Target: DNA-binding protein inhibitor Id-2-related protein from Gammaproteobacteria (possibly a single domain of it).

Target sequence: MPFSSDHIDELNLLAMFDLSSAQEGLKVHQHSAAPEMVIAAERLHQKGLITQKDGGYLTSLGSETAEHAQRVLSVLTS

Starting minibinder: PLKAKKVILKAVKEGGKFFLDVLIVVDEEDFDEDYEEEFKDAPKEAFELDPNGIITITMRWRFLSKESALEILEYYLELNEDAIEKVKINLN

This is the structural model for those sequences.
Amino acid sequence: MPFSSDHIDELNLLAMFDLSSAQEGLKVHQHSAAPEMVIAAERLHQKGLITQKDGGYLTSLGSETAEHAQRVLSVLTS
Amino acid sequence: PLKAKKVILKAVKEGGKFFLDVLIVVDEEDFDEDYEEEFKDAPKEAFELDPNGIITITMRWRFLSKESALEILEYYLELNEDAIEKVKINLN
Repeated sequence: MPFSSDHIDELNLLAMFDLSSAQEGLKVHQHSAAPEMVIAAERLHQKGLITQKDGGYLTSLGSETAEHAQRVLSVLTS
Repeated sequence: PLKAKKVILKAVKEGGKFFLDVLIVVDEEDFDEDYEEEFKDAPKEAFELDPNGIITITMRWRFLSKESALEILEYYLELNEDAIEKVKINLN
């Protein structure tokens, strides 16, 4: 299968960002978030897609990636 | 601890999503290295400087749960505890 559960967790986080608002960020707090979401946020940060290990804002690459992820989700749920 | 003139925090649920709205008002003279480090990743749109030398910082955080929103609200309360003007919690 091309997408792993790790990929899906990362795609779900990318889909949560509001691409229309530069002032809206996301936080995945270690003590209160599901462990797989905490680890997914760290992987997105390691890939240079978000600004902080626990979320923050999308980078330029992150914004482009999130736009594609959200478009895929929109088509698949239509 | 960051010196501020005013801090307003609102933890709210909108459309099934959990948010924390953060408003911080600070004199430009007090916007030091600690402010720069805390807000280094914030977009430039979060900052507004008026003609009187007052900086307003406006941000919204989205969370996966209301518990996460409350924990980060507590972080901001401790960050500026002497300048808290308003705290609203409506996460139900």

All structures here were modeled, and every effect on binding is a prediction drawn from them, not a measurement.

## Step 1: Phe19

Changing the binder's phenylalanine 19 to isoleucine was predicted to be very harmful. Phe19, on the second strand, had rested against target Glu24, and the variant could not be placed reliably on the target. The smaller, branched side chain may have been a poor replacement for the flat ring.

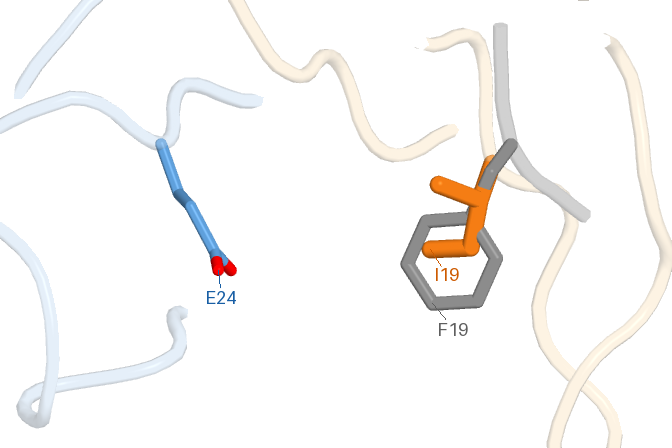
Phenylalanine 19 to isoleucine beside target Glu24, with the old side chain in gray, the new one in orange and the target in blue. Throughout, dashed lines are the polar contacts of just the one model drawn; the text goes by what most predictions agree on, which may be fewer bonds.

## Step 2: Thr58

Threonine 58 to lysine, on the binder's fourth strand, was predicted to be harmless but no improvement, and was not kept. The hydrogen bond to target Gln23 survived, presumably because it came from the backbone. Binder Glu45 stopped packing against Gln23, at no evident cost.

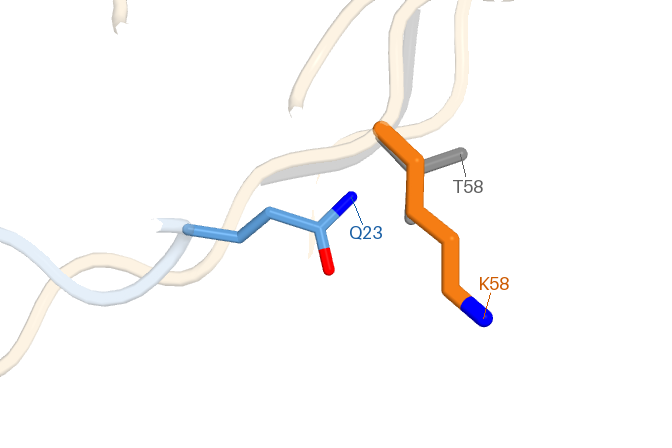
Threonine 58 to lysine, with target Gln23.

## Step 3: Phe19

The calculation strongly disfavored changing the binder's phenylalanine 19 to lysine. A positive charge might seem a good match for target Glu24, but no dependable binding arrangement emerged. Together with the isoleucine result, this suggested that the ring mattered, either at the interface or within the binder's own fold.

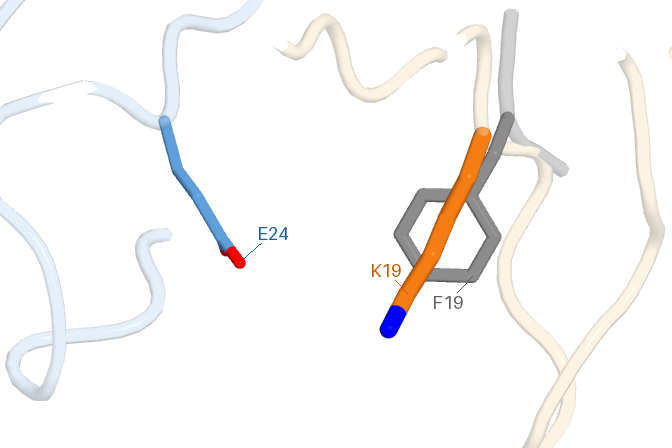
Phenylalanine 19 to lysine, with target Glu24.

## Step 4: Glu45 and Glu71

Glutamate 45 to tyrosine in a binder loop, with glutamate 71 to leucine on the second helix, was predicted to be harmful. Tyr45 still lay against target Ala22 and Gln23 and hydrogen-bonded to their backbone. Leu71 stayed against target His29, but its nonpolar side chain could not keep the hydrogen bonds to His29 and Ser32.

Binder Thr58 and Arg60 also lost their backbone bonds to target Gln23, and binder Asp41 left target Thr51. Any of these losses could have contributed.

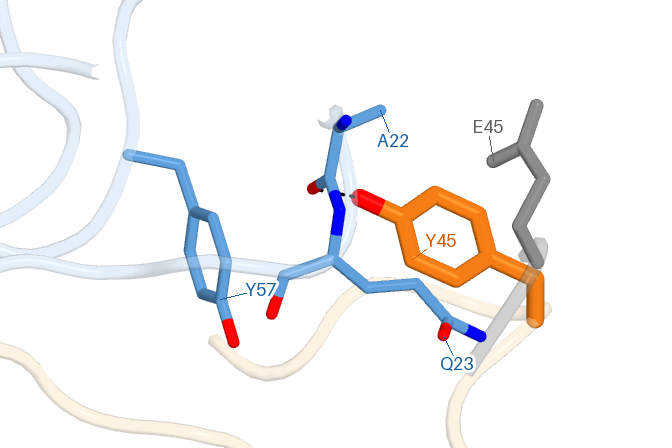
Glutamate 45 to tyrosine, with target Ala22, Gln23 and Tyr57.

## Step 5: Pro43 and Ser68

The calculation disfavored proline 43 to phenylalanine combined with serine 68 to glutamine. In the binder's loop, Phe43 met target Ala22 and Tyr57, as proline had. On the second helix, Gln68 traded a hydrogen bond to target Ser32 for one to the His29 backbone, and lay against His29, Ser32 and Ala33.

However, binder Asp41 lost contact with target Thr51, and target Gln23 lost its packing with binder Glu45 and its bond to Thr58. The larger side chains may have added local contact at the expense of the overall fit.

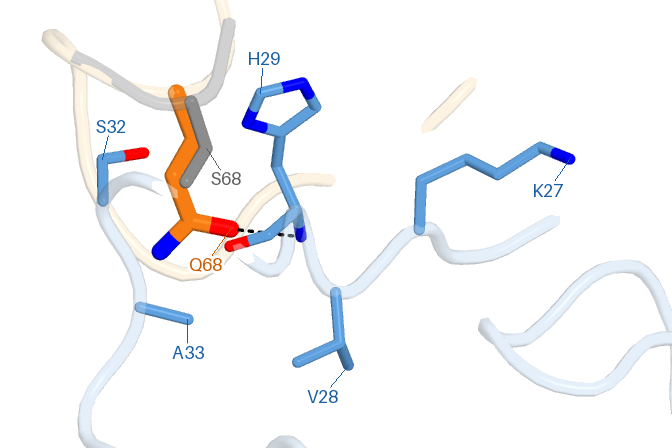
Serine 68 to glutamine, with target His29, Ser32, Ala33 and their neighbors.

## Step 6: Glu45 and Glu71

Glutamate 45 to arginine and glutamate 71 to glutamine were together predicted to be harmful. Binder Arg45 kept the contact with target Ala22 and the backbone bond to Gln23, but no longer packed against Gln23, which also lost its bond to binder Thr58. Binder Gln71 held on to target His29 but not Ser32. As in step 4, both glutamates were replaced, so the cost could not be assigned to either.

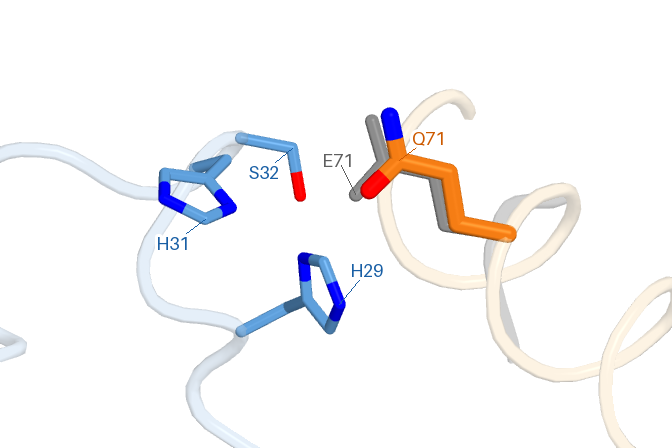
Glutamate 71 to glutamine, with target His29, His31 and Ser32.

## Step 7: Ser65

Serine 65 to glutamine, in a binder loop, was neither favored nor disfavored. Serine had only grazed target Ser32, whereas the longer glutamine hydrogen-bonded to its backbone. Binder Glu45 meanwhile lost its packing against target Gln23. An exposed hydrogen bond competes with water and may add little. The starting design remained the baseline.

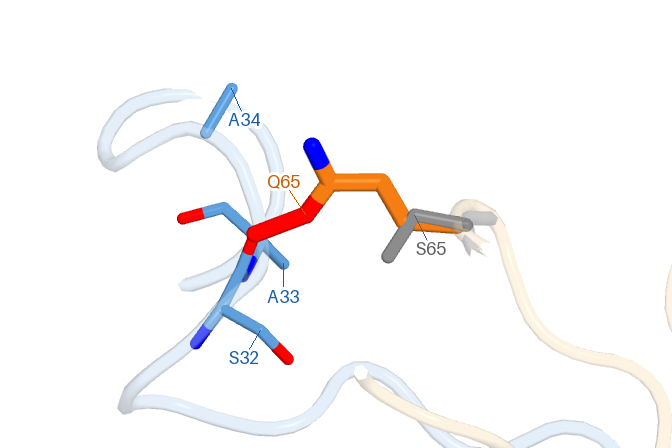
Serine 65 to glutamine, with target Ser32, Ala33 and Ala34.

## Step 8: Ile72

Isoleucine 72 to glutamate, on the binder's second helix, was predicted to be helpful. Isoleucine had simply leaned on target His29. Glutamate kept that contact and added a hydrogen bond, while binder Glu71 gave up its own bond to the histidine and binder Phe63 came to lie against it. Position 72 may have offered a better angle for a carboxylate to meet this polar ring. The variant became the baseline.

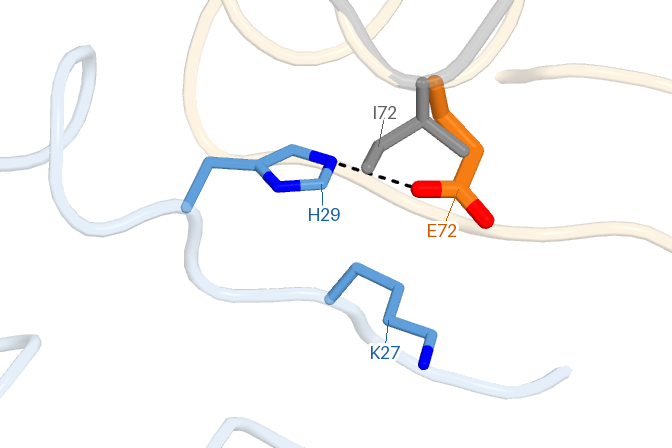
Isoleucine 72 to glutamate, with target Lys27 and His29.

## Step 9: Ile8 and Thr58

Isoleucine 8 to lysine with threonine 58 to asparagine was predicted to be harmless, with no gain to carry forward. Position 8, on the binder's first strand, had no lasting contact with the target in either form. Asn58 kept the backbone bond to target Gln23, as lysine had earlier. Binder Phe19 regained a contact with target Glu24 that had lapsed in the baseline.

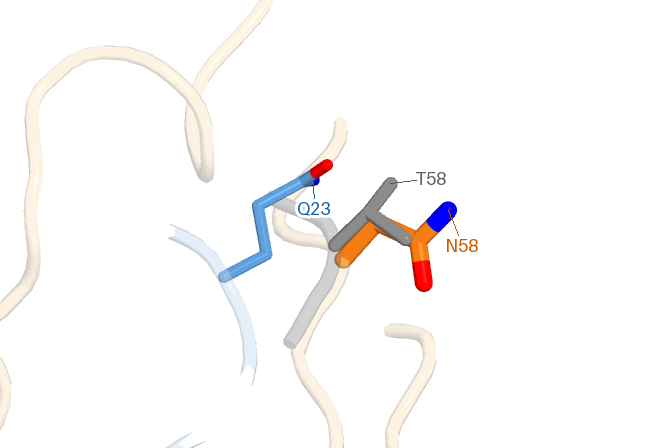
Threonine 58 to asparagine, with target Gln23.

## Step 10: Asp41 and Glu72

Pairing aspartate 41 to asparagine with glutamate 72 to lysine was strongly disfavored by the calculation. In the baseline, the binder's loop residue Asp41 had touched target Thr51 and hydrogen-bonded to Gln52, while Glu72 had bonded to target His29. The variant gave no trustworthy complex. Repulsion between Lys72 and nearby target Lys27 was one plausible cause, although neither substitution was tested alone.

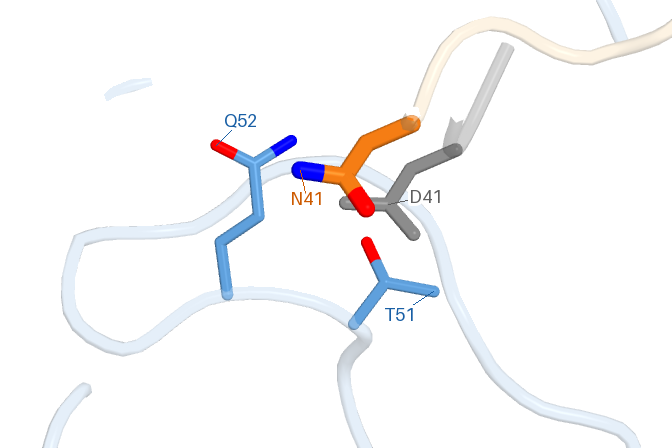
Aspartate 41 to asparagine, with target Thr51 and Gln52.

## Step 11: Glu67 and Glu71

On the binder's second helix, glutamate 67 to leucine with glutamate 71 to proline was predicted to be very harmful. Glu67 had only brushed target Ser32, whereas Glu71 had hydrogen-bonded to it and rested on target His29. The variant's placement was uncertain. Proline lacks the backbone amide hydrogen that a helix relies on, so it may have distorted this segment as well as removing a polar contact.

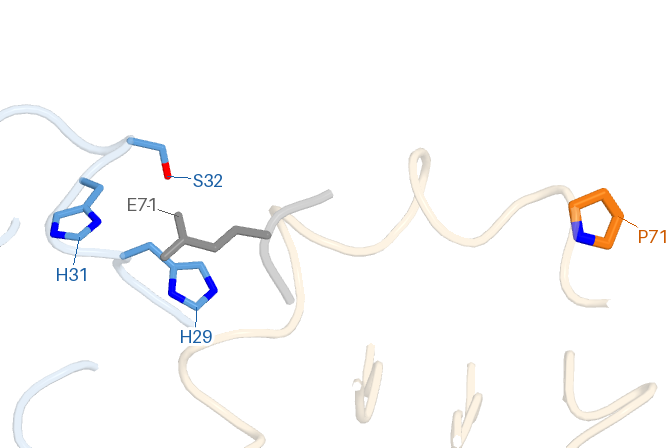
Glutamate 71 to proline, with the variant overlaid on the earlier design's pose near target His29, His31 and Ser32.

## Step 12: Glu67 and Glu72

Glutamate 67 to methionine plus glutamate 72 to serine was heavily disfavored by the calculation. Neither new residue kept a steady hold on the target, the binder shifted, and its Glu71 came away from target His29. Serine was probably too short to reach His29 as isoleucine and glutamate had, though a contribution from Met67 could not be excluded.

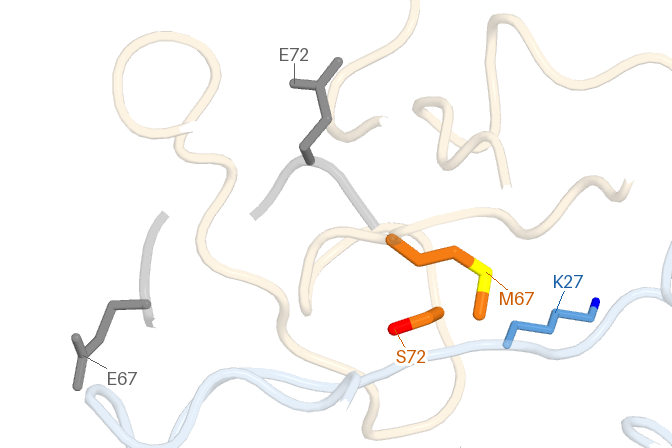
Glutamate 72 to serine and glutamate 67 to methionine, with the old binder overlaid on the new pose near target Lys27.

## Step 13: Trp61 and Arg62

Tryptophan 61 to threonine and arginine 62 to glutamine, on the binder's fourth strand, were jointly predicted to be very harmful. The tryptophan had spread across target Gly25, Leu26, Lys27, Gly56 and Tyr57, whereas threonine reached only Leu26. Gln62 preserved the contacts with target Met16 and the backbone pairing with Gly25 and Lys27, but lost Leu26.

Elsewhere in the binder, Pro43 left target Ala22, Asp41 moved its packing from target Thr51 to Gln52, and Glu72 gained a salt bridge to target Lys27. Losing the broad aromatic surface seemed the likeliest cause, but the pair was not separated.

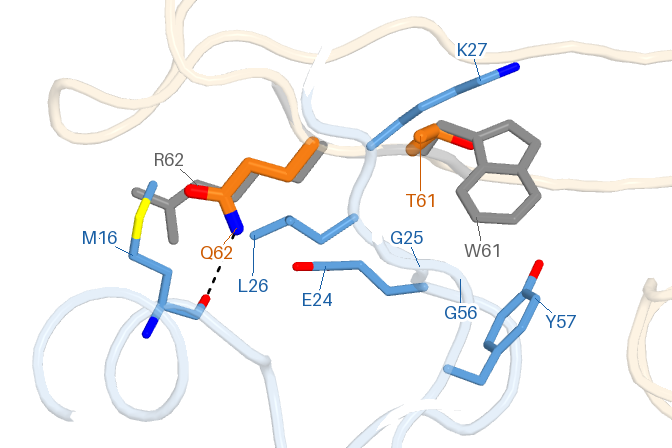
Tryptophan 61 to threonine and arginine 62 to glutamine, with target Met16, Glu24 through Lys27, Gly56 and Tyr57.

## Step 14: Ala46 and Phe63

Alanine 46 to asparagine and phenylalanine 63 to leucine, both in binder loops, were together favored by the calculation. Alanine had scarcely reached target Gln23, but Asn46 settled against it and hydrogen-bonded to target Tyr57. Leu63 kept the contact with target Lys27 and released His29, while binder Glu72 formed a salt bridge to Lys27.

The binder gave up the bonds from Asp41 to target Gln52 and from Thr58 to target Gln23, along with the packing of Arg62 against target Leu26. The new polar contacts may have outweighed these losses, though neither substitution could be credited alone. Both entered the baseline.

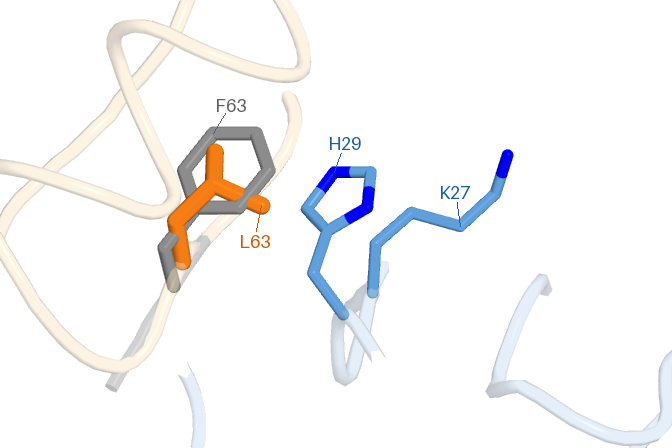
Phenylalanine 63 to leucine, with target Lys27 and His29.

## Step 15: Lys44

Lysine 44 to proline was predicted to be harmless, without improving on the baseline. Neither residue engaged the target, and this binder loop apparently accommodated the more rigid backbone. The substitution was not kept.

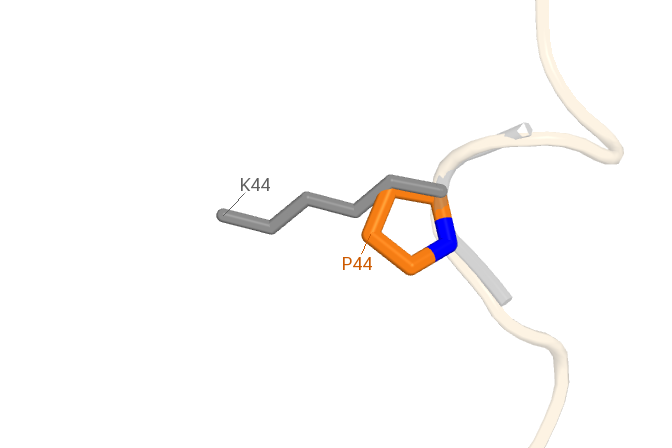
Lysine 44 to proline, with no target residue close enough to show.

## Step 16: Thr56 and Leu79

Threonine 56 to serine on the binder's fourth strand, with leucine 79 to glutamate on its second helix, was predicted to be neutral. Neither position had a persistent target contact before or after, which probably explained why even a new charge mattered little. The baseline stood.

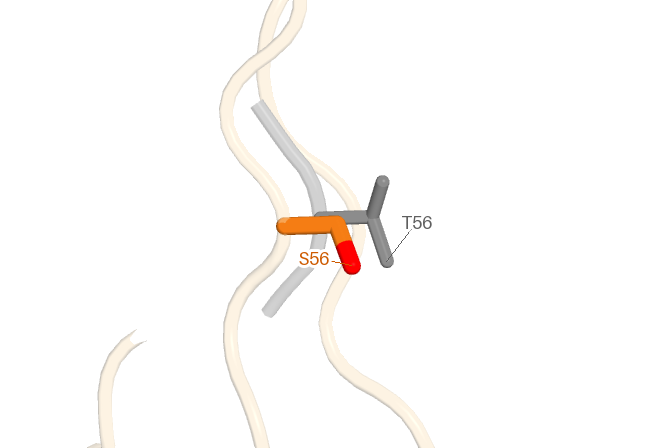
Threonine 56 to serine, with no target residue nearby.

## Step 17: Thr56

On its own, the binder's threonine 56 to serine was neither favored nor disfavored, and was not adopted. Removing the methyl group altered no target contact. This also suggested that the previous pair had not concealed two opposing effects.

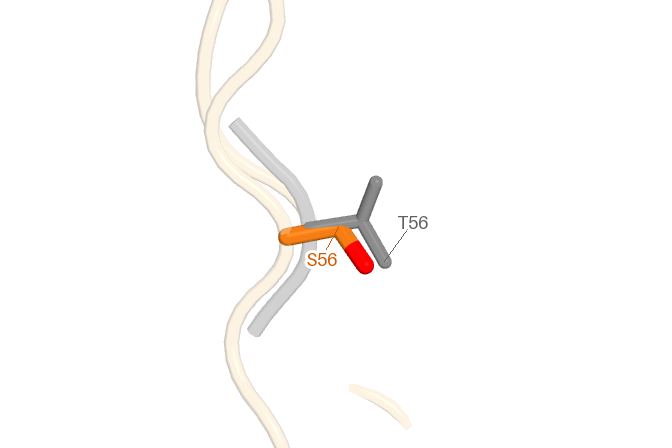
Threonine 56 to serine, too far from the target for any of its residues to appear.

## Step 18: Glu28

Glutamate 28 to proline, in a binder loop, was predicted to be harmless but brought no gain, so the baseline was unchanged. Neither side chain made lasting contact with the target. As at position 44, proline seemed acceptable at a loop position with no role in the interface.

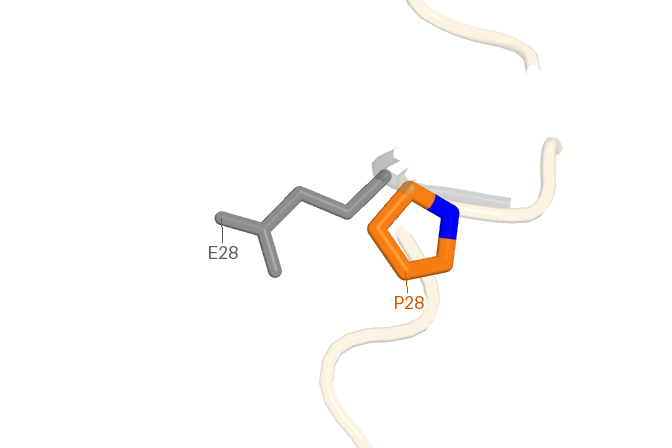
Glutamate 28 to proline, with no target residue in range.

## The resulting design

The best design came from step 14 and was strongly favored over the start, with a confidently predicted interface. It carried alanine 46 to asparagine, phenylalanine 63 to leucine and isoleucine 72 to glutamate.

Final sequence: PLKAKKVILKAVKEGGKFFLDVLIVVDEEDFDEDYEEEFKDAPKENFELDPNGIITITMRWRLLSKESALEELEYYLELNEDAIEKVKINLN

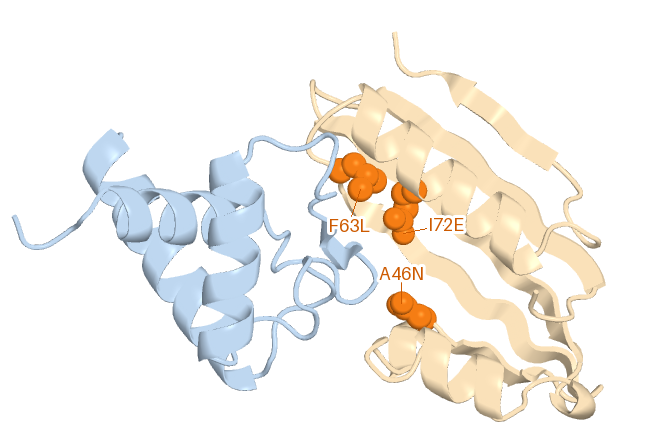
The final complex, with the target in pale blue, the binder in pale orange and the side chains that differ from the start as orange spheres.

## What the predictions favored

The modeled interface centered on a binder strand whose Arg60 and Arg62 paired backbone to backbone with target Gln23, Gly25 and Lys27. Between them, the large aromatic Trp61 covered the target's Gly25 to Lys27 stretch, Gly56 and Tyr57. Binder Leu64, never varied, supplied nonpolar contact with target Met16, Val28 and Met37.

On the binder's helix, the predictions favored glutamate at 72, facing target His29 and Lys27, and this was the only gain traced to a single substitution. They also favored designs that kept Ser68 and Glu71 as hydrogen-bond partners for target Ser32. In the binder's loops, the preferred design retained Asp41, Pro43 and Glu45, and combined a polar Asn46, reaching target Gln23 and Tyr57, with an aliphatic Leu63 against target Lys27.

The calculation disfavored replacing binder Phe19 with isoleucine or lysine, even though its target contact did not persist in the final model. Paired substitutions further argued against a small residue at 61, proline at 71, and a short or positively charged residue at 72. Changing the side chain at 58, where the contact ran through the backbone, or at the tested positions away from the target, brought no predicted benefit.